Side-chain replacements in a minibinder against a SpoIIAA-like protein

The target is a SpoIIAA-like protein from Marinifilum flexuosum. Its site centers on a helical stretch carrying P90, K91, T93, V94, F95, I97, I98, Q100 and A101. Beside it lie L62, the segment V87 to T89, and K109 to A112, where a strand runs into a loop.

Target sequence: MADVVYDKVEVKNSCVIIRSFYGFVEIHEVLDSFLHMRDSLICKNVIGIVTDFESANLNFKLSDLEIVVKHINNEGIYKNIKLAIVVDTPKKTVFPIIAQAKLKEAKLKPFASLKAAMNWVCN

Starting binder, 65 residues: MSVEERLERALRRLDESDDDDEDNFDLIEEIIKLLMELNKGNEKVKEPLRSDMEFLKAFREAQKQ

In silico complex, binder last:
Amino acid sequence: MADVVYDKVEVKNSCVIIRSFYGFVEIHEVLDSFLHMRDSLICKNVIGIVTDFESANLNFKLSDLEIVVKHINNEGIYKNIKLAIVVDTPKKTVFPIIAQAKLKEAKLKPFASLKAAMNWVCN
Amino acid sequence: MSVEERLERALRRLDESDDDDEDNFDLIEEIIKLLMELNKGNEKVKEPLRSDMEFLKAFREAQKQ
């Protein structure tokens, strides 16, 4: 069971959503978080979503990624949004690396710090 | 063994490893190289993978403290 905290950061005329996961994260919680953002947080001026997994224990397998990849590929709202993933261990990097190769239009990259992720999504 | 089979084997080995296993960097580097082989001629997929390799090398260097 994970807790998810959302922050919206204004950058000039644009916005970045930062979502931070805490605790044991199941893949359905990642999907539910995407659905929440789609329904409640994403609007025309959102240019980036930064996912911070530094305090998370990822309790899902690589095969589980398909449900999230399918959601992102089926939703047109992500095509102009940079998706950054902040990780604290090398093993966590494999998830964005595998997912990015399966995405049709969305861009996804791993980062070792929130600062680096924010810089990438804003530029 | 095919590139696809080598990739699946590497992914299973990574999935079974401990988070702090020193070999994880080498294993992820292998995974990136295999993904590049599978996507030969597809720059849209390969460019991000080159970026991932550079990121991983920097990440590894920072953890040698």

Binder helix 1 and the following loop faced target L62, K91, V94 and I98, while helix 2 rested against P90, I97 and I98. Helix 3 placed D52 against target I97, and F55 and F59 on either side of target T93. All structures and changes in binding described here were computed, and none was measured. Every replacement was in the binder, and each mutant was built from and compared with the current lead, initially the starting design.

S17A/D52V/F59L ranked far worse. Originally, loop residue S17 made a backbone hydrogen bond with target K91, while in helix 3 D52 touched target I97 and F59 covered D88, T89, P90 and T93. The mutant could not be placed reliably on the target, so the responsible replacement remained unknown.

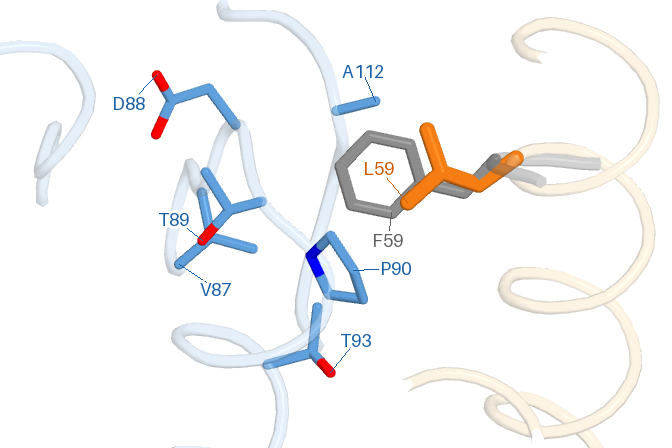
F59L beside target D88, T89, P90 and T93, with the old side chain gray, the new one orange and target residues blue. These views use one predicted model apiece and draw its polar contacts as dashes; the text goes by what most predictions agree on, which may be fewer bonds.

D19E/F55E/F59Y was predicted to impair binding severely. F55 had lain against target T93, P110, F111 and A112, whereas glutamate made only a salt bridge with K109. Y59 merely grazed the target, and loop residue 19 exchanged its salt bridge to target K91 for a hydrogen bond to T89. The new charge pair probably could not repay the lost aromatic packing.

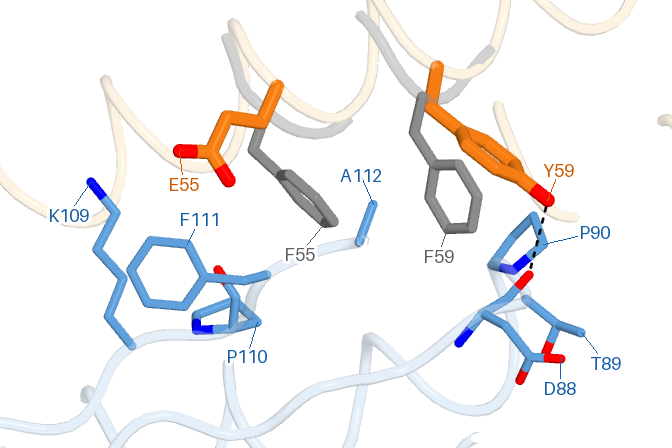
F59Y and F55E with target D88 to P90 and K109 to A112.

With F55Y/L56G/F59L, the modelled interface deteriorated sharply. Y55 kept the phenylalanine's contacts and added hydrogen bonds to target T93 and the V87 backbone, but L59 lost T93 and G56 gave up a marginal contact with it. Burying a hydroxyl can be costly, and glycine tends to destabilize helices, though neither effect was isolated here.

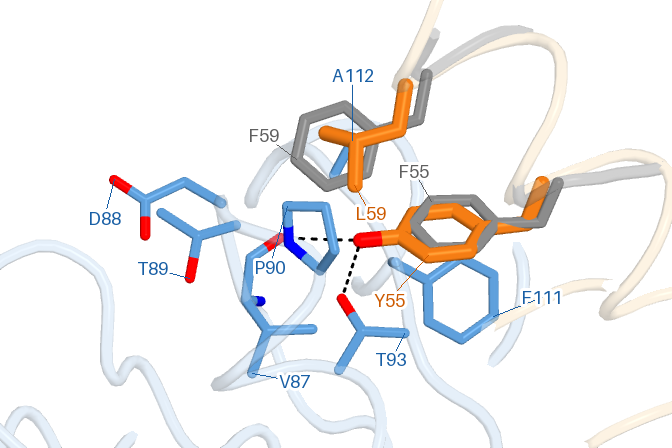
F55Y and F59L near target V87, P90, T93 and F111.

D15M was predicted to strengthen binding and became the current lead. In helix 1, aspartate had offered only a backbone hydrogen bond to target K91. Methionine kept that bond and reached target L62 and F95, although binder L14 lost its own bond to K91. A flexible, nonpolar side chain apparently suited this hydrophobic patch better than a short, charged one.

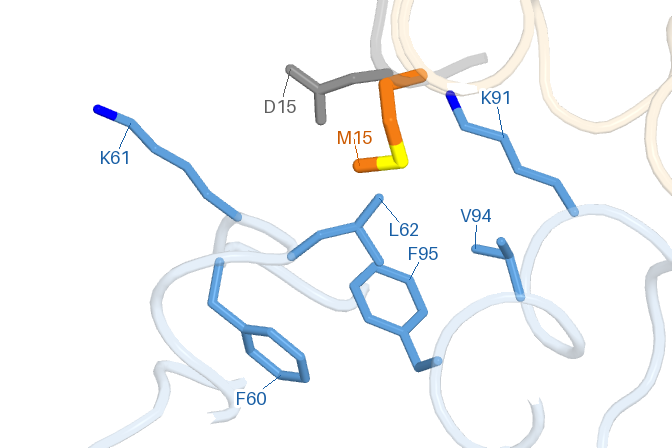
D15M with target L62, K91, V94 and F95.

L35I/L49M/F55A ranked far below the D15M lead. Position 35 in helix 2 remained marginal, and M49 in helix 3 settled against target Q100. A55 retained only target P110, losing T93, F111 and A112. Removal of the ring was the likeliest cause, despite new binder contacts at target Q100 and K109.

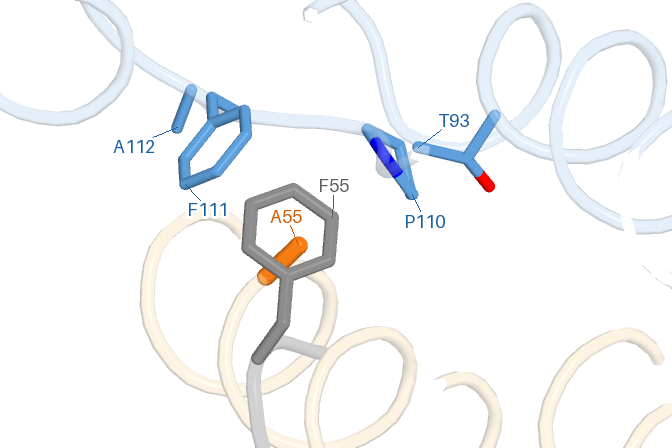
F55A facing target T93, P110, F111 and A112.

For L14Q/I28L/F55T, the prediction was much weaker binding. Q14 lost target K91, while L28 in helix 2 added V94 to its P90 contact. T55 hydrogen-bonded to the target P110 backbone but no longer reached T93 or A112, and binder F59 also left T93. A small polar group seemed a poor substitute for the ring.

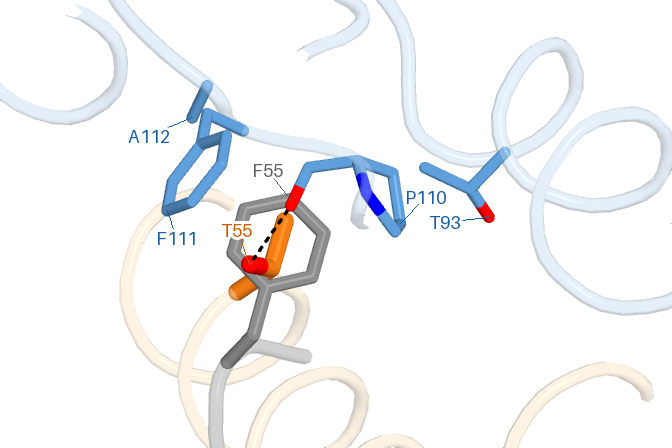
F55T with target T93 and P110 to A112.

N42L was predicted to be strongly deleterious. Neither asparagine nor leucine at this binder loop position made a persistent contact with the target, so the contacts did not explain the result.

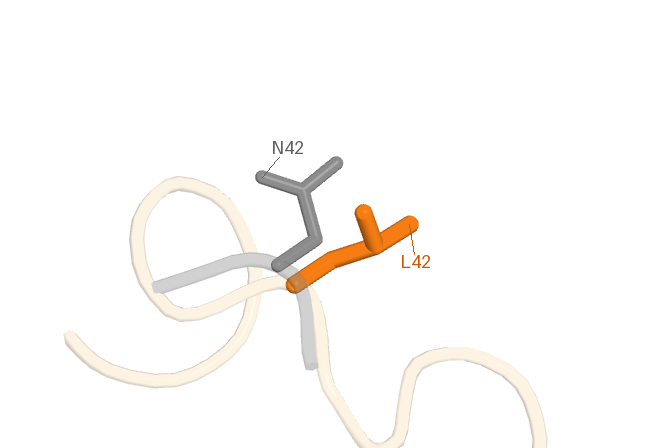
N42L, with no target residue close enough to be drawn.

L14Y/D19Y/F25L also ranked much worse. Y14 kept target K91 and V94 and added hydrogen bonding to K91, and L25 in helix 2 still touched P90. However, Y19 lost the salt bridge to target K91, and binder F59 lost its contact with A112. Extra hydrogen bonds did not ensure a better interface, and the loss could not be assigned to one replacement.

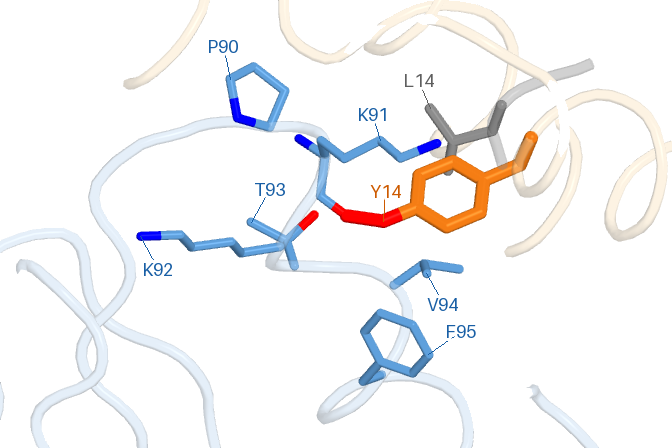
L14Y beside target P90 to F95.

The modelled interface deteriorated greatly with L35I/D52F/F55I. I35 stayed peripheral, while F52 spread from target I97 onto Q100 and L108 to P110. I55 touched only target K109 and P110, and binder F59 lost T93. Adding a ring at 52 evidently did not compensate for removing the one at 55.

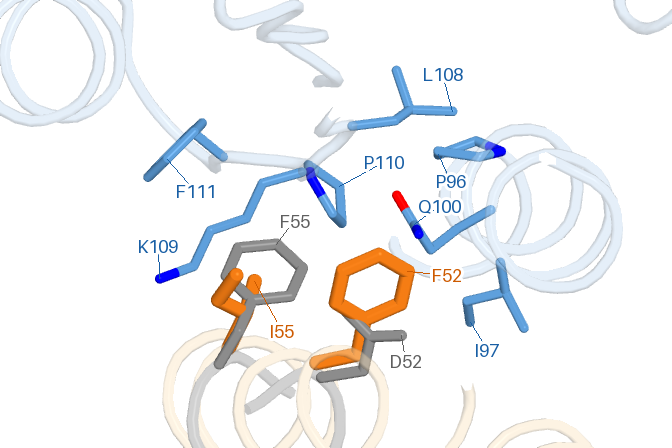
D52F and F55I with target I97, Q100, K109, P110 and F111.

D19E alone was predicted to be neutral and was not kept. The longer side chain traded the salt bridge with target K91 for a hydrogen bond to T89 and contact with T89, K91 and K92. These arrangements appeared roughly equivalent.

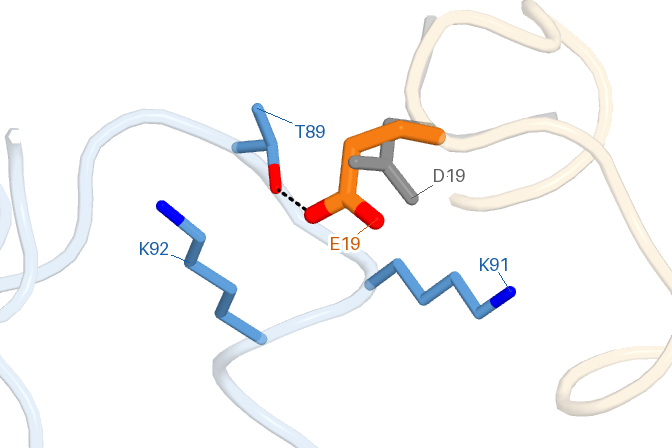
D19E with target T89, K91 and K92.

D52E was predicted to weaken binding substantially. Glutamate kept target I97 and added P110, but binder F59 lost T93. Since the charge was unchanged, the extra length was the likely problem, perhaps shifting how helix 3 sat on the target.

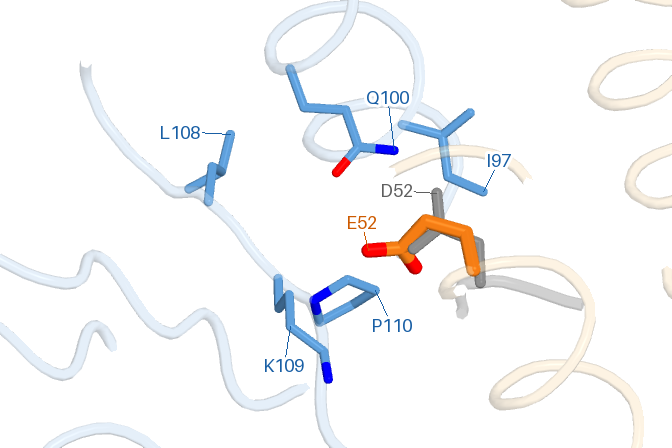
D52E near target I97, Q100 and P110.

L14E/D19E/F55R ranked far worse, and no trustworthy binding arrangement emerged. It put charges where L14 had touched target K91 and V94 and where F55 had covered T93 and P110 to A112. Because D19E alone was neutral, these other replacements were the more plausible causes.

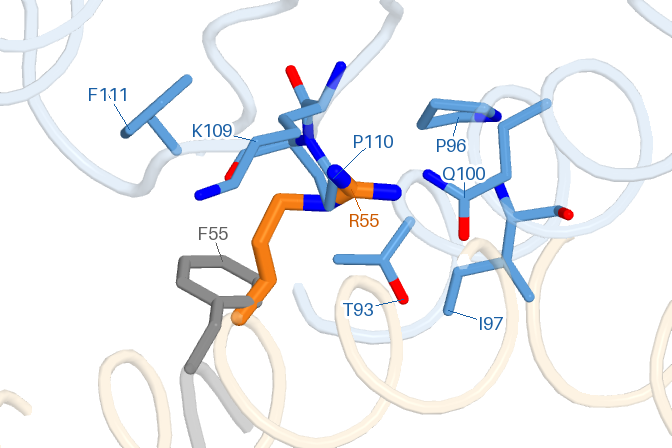
F55R, with the mutant laid onto the earlier design's pose, near target T93, K109, P110 and F111.

F59A caused a large deterioration of the modelled interface. Phenylalanine had spanned target D88, T89, P90, T93 and A112, whereas alanine made no lasting contact. This single replacement indicated that the ring supplied packing that gains elsewhere, at target K91 and Q100, could not make up.

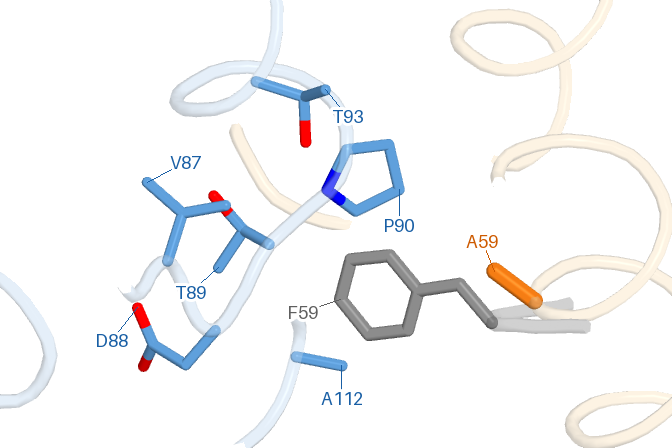
F59A facing target D88, T89, P90, T93 and A112.

On its own, D52F was predicted to be highly deleterious. The ring added target P96, Q100, K109 and P110 to the existing I97 contact, yet binder F59 again lost T93. As with glutamate, a larger residue here seemed to gain local contact by disturbing the fit further along the helix.

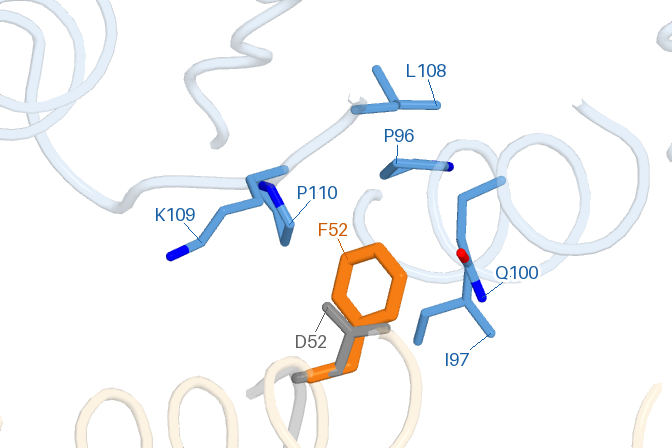
D52F among target P96, I97, Q100, K109 and P110.

L11K/L14I/M53L was predicted to improve binding and became the current lead, with D15M retained. In helix 1, K11 touched target I98 as well as L62, plausibly through the hydrocarbon part of lysine. I14 kept target K91 but lost V94, and position 53 in helix 3 stayed off the interface. No mutant separated these replacements, so the credit belonged to the set.

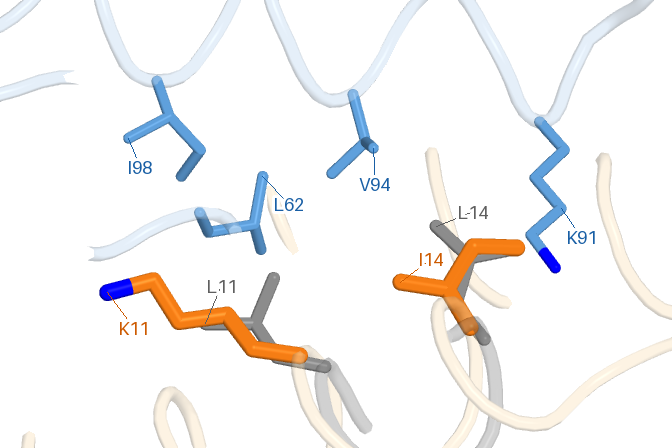
L11K and L14I with target L62, K91, V94 and I98.

Against this new lead, D19E/P48E/R60L ranked worse. D19 had been only loosely engaged, and E19 hydrogen-bonded to target T89. In helix 3, E48 touched target Q100 as proline had, and position 60 remained out of contact. These contacts offered no clear reason for the decline.

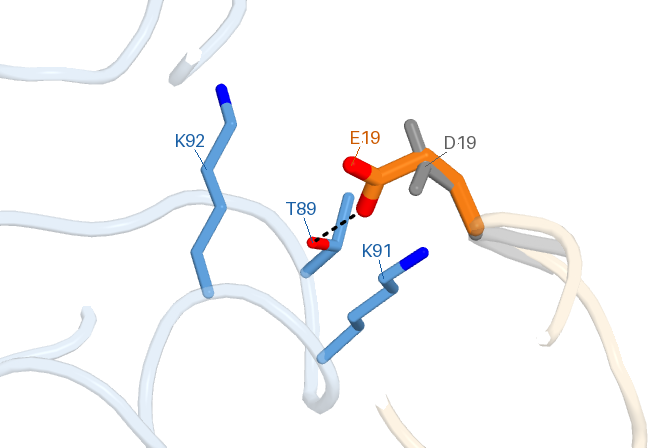
D19E beside target T89, K91 and K92.

D19E/F25W/I28V was predicted to impair binding. E19 again bonded to target T89, and V28 kept P90. W25 extended from target P90 onto T89 and T93, while binder F59 lost those same residues. The bulky tryptophan may have competed with F59 for that surface.

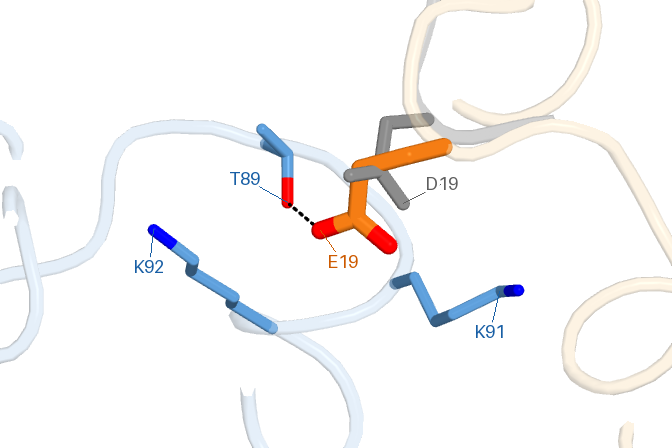
D19E with target T89, K91 and K92 drawn.

With I31L/S51I/D52Y, predicted binding weakened greatly. L31 in helix 2 made firmer contact with target V94 and I98, as did I51 in helix 3 with K109. Y52 replaced the aspartate's hydrogen bond to target Q100 with bonds to the P96 and L108 backbones. Binder F59 lost target T93 and A112, echoing the other enlargements at 52, and I14 lost K91.

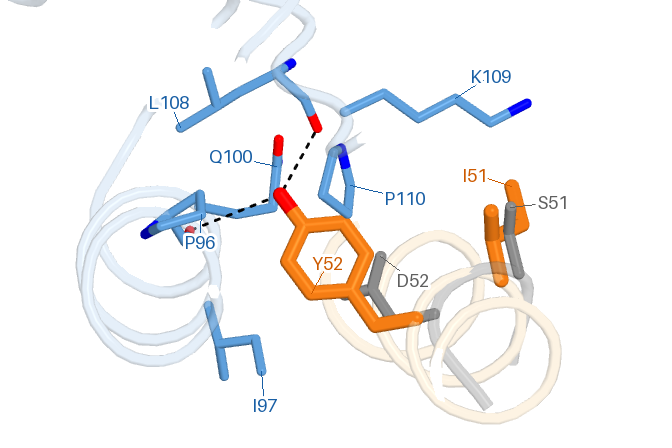
D52Y and S51I near target P96, I97, Q100, K109 and P110.

D19E/I28V/N42L ranked about level with the current lead and was not kept. E19 bonded to target T89, V28 loosened its hold on P90, and L42 remained away from the target. Tolerance of D19E/I28V here pointed toward F25W as the earlier liability. It also showed that the unexplained N42L penalty did not appear in every background.

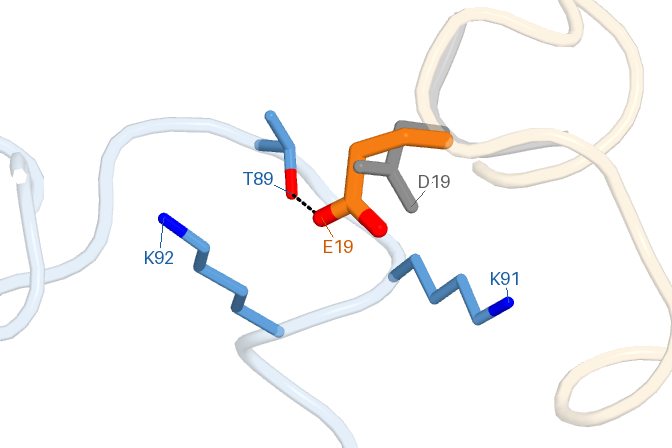
D19E next to target T89, K91 and K92.

The best design overall carried L11K/L14I/D15M/M53L. It ranked far better than the start, and its interface was predicted with confidence.

Final binder: MSVEERLERAKRRIMESDDDDEDNFDLIEEIIKLLMELNKGNEKVKEPLRSDLEFLKAFREAQKQ

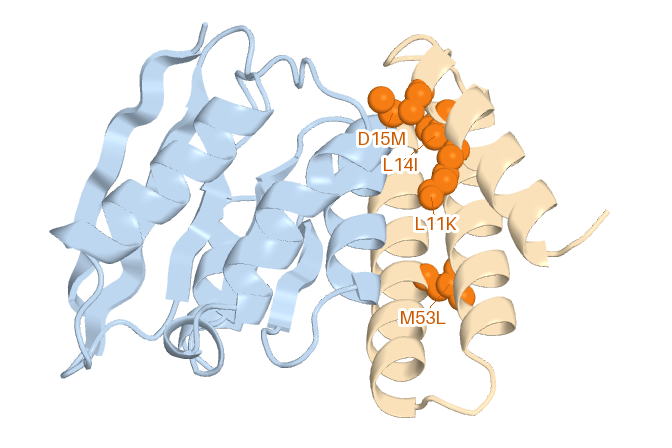
The whole final complex, with the target pale blue, the binder pale orange and side chains that differ from the start as orange spheres.

For this target, the predictions favor phenylalanine at binder positions 55 and 59, covering target T89, P90, T93 and P110 to A112. Every mutant that changed either ranked far worse, although only F59A was tested alone. They also favor a flexible hydrophobic side chain at 15, where methionine reached target L62 and F95 while keeping the backbone bond to K91. K11 and I14 suited the neighboring surface, with support only as a set with L53.

Position 52 appears to need the compact aspartate, beside target I97 and Q100. Helix 2 supplied nonpolar support, with F25 and I28 at target P90 and I32 at I97, while position 19 tolerated either acidic residue. The predictions argue against enlarging 52, shrinking or charging the aromatic pair, and probably adding bulk at 25. Above all, they disfavor extra contacts that come at the price of pulling F59 away from target T93.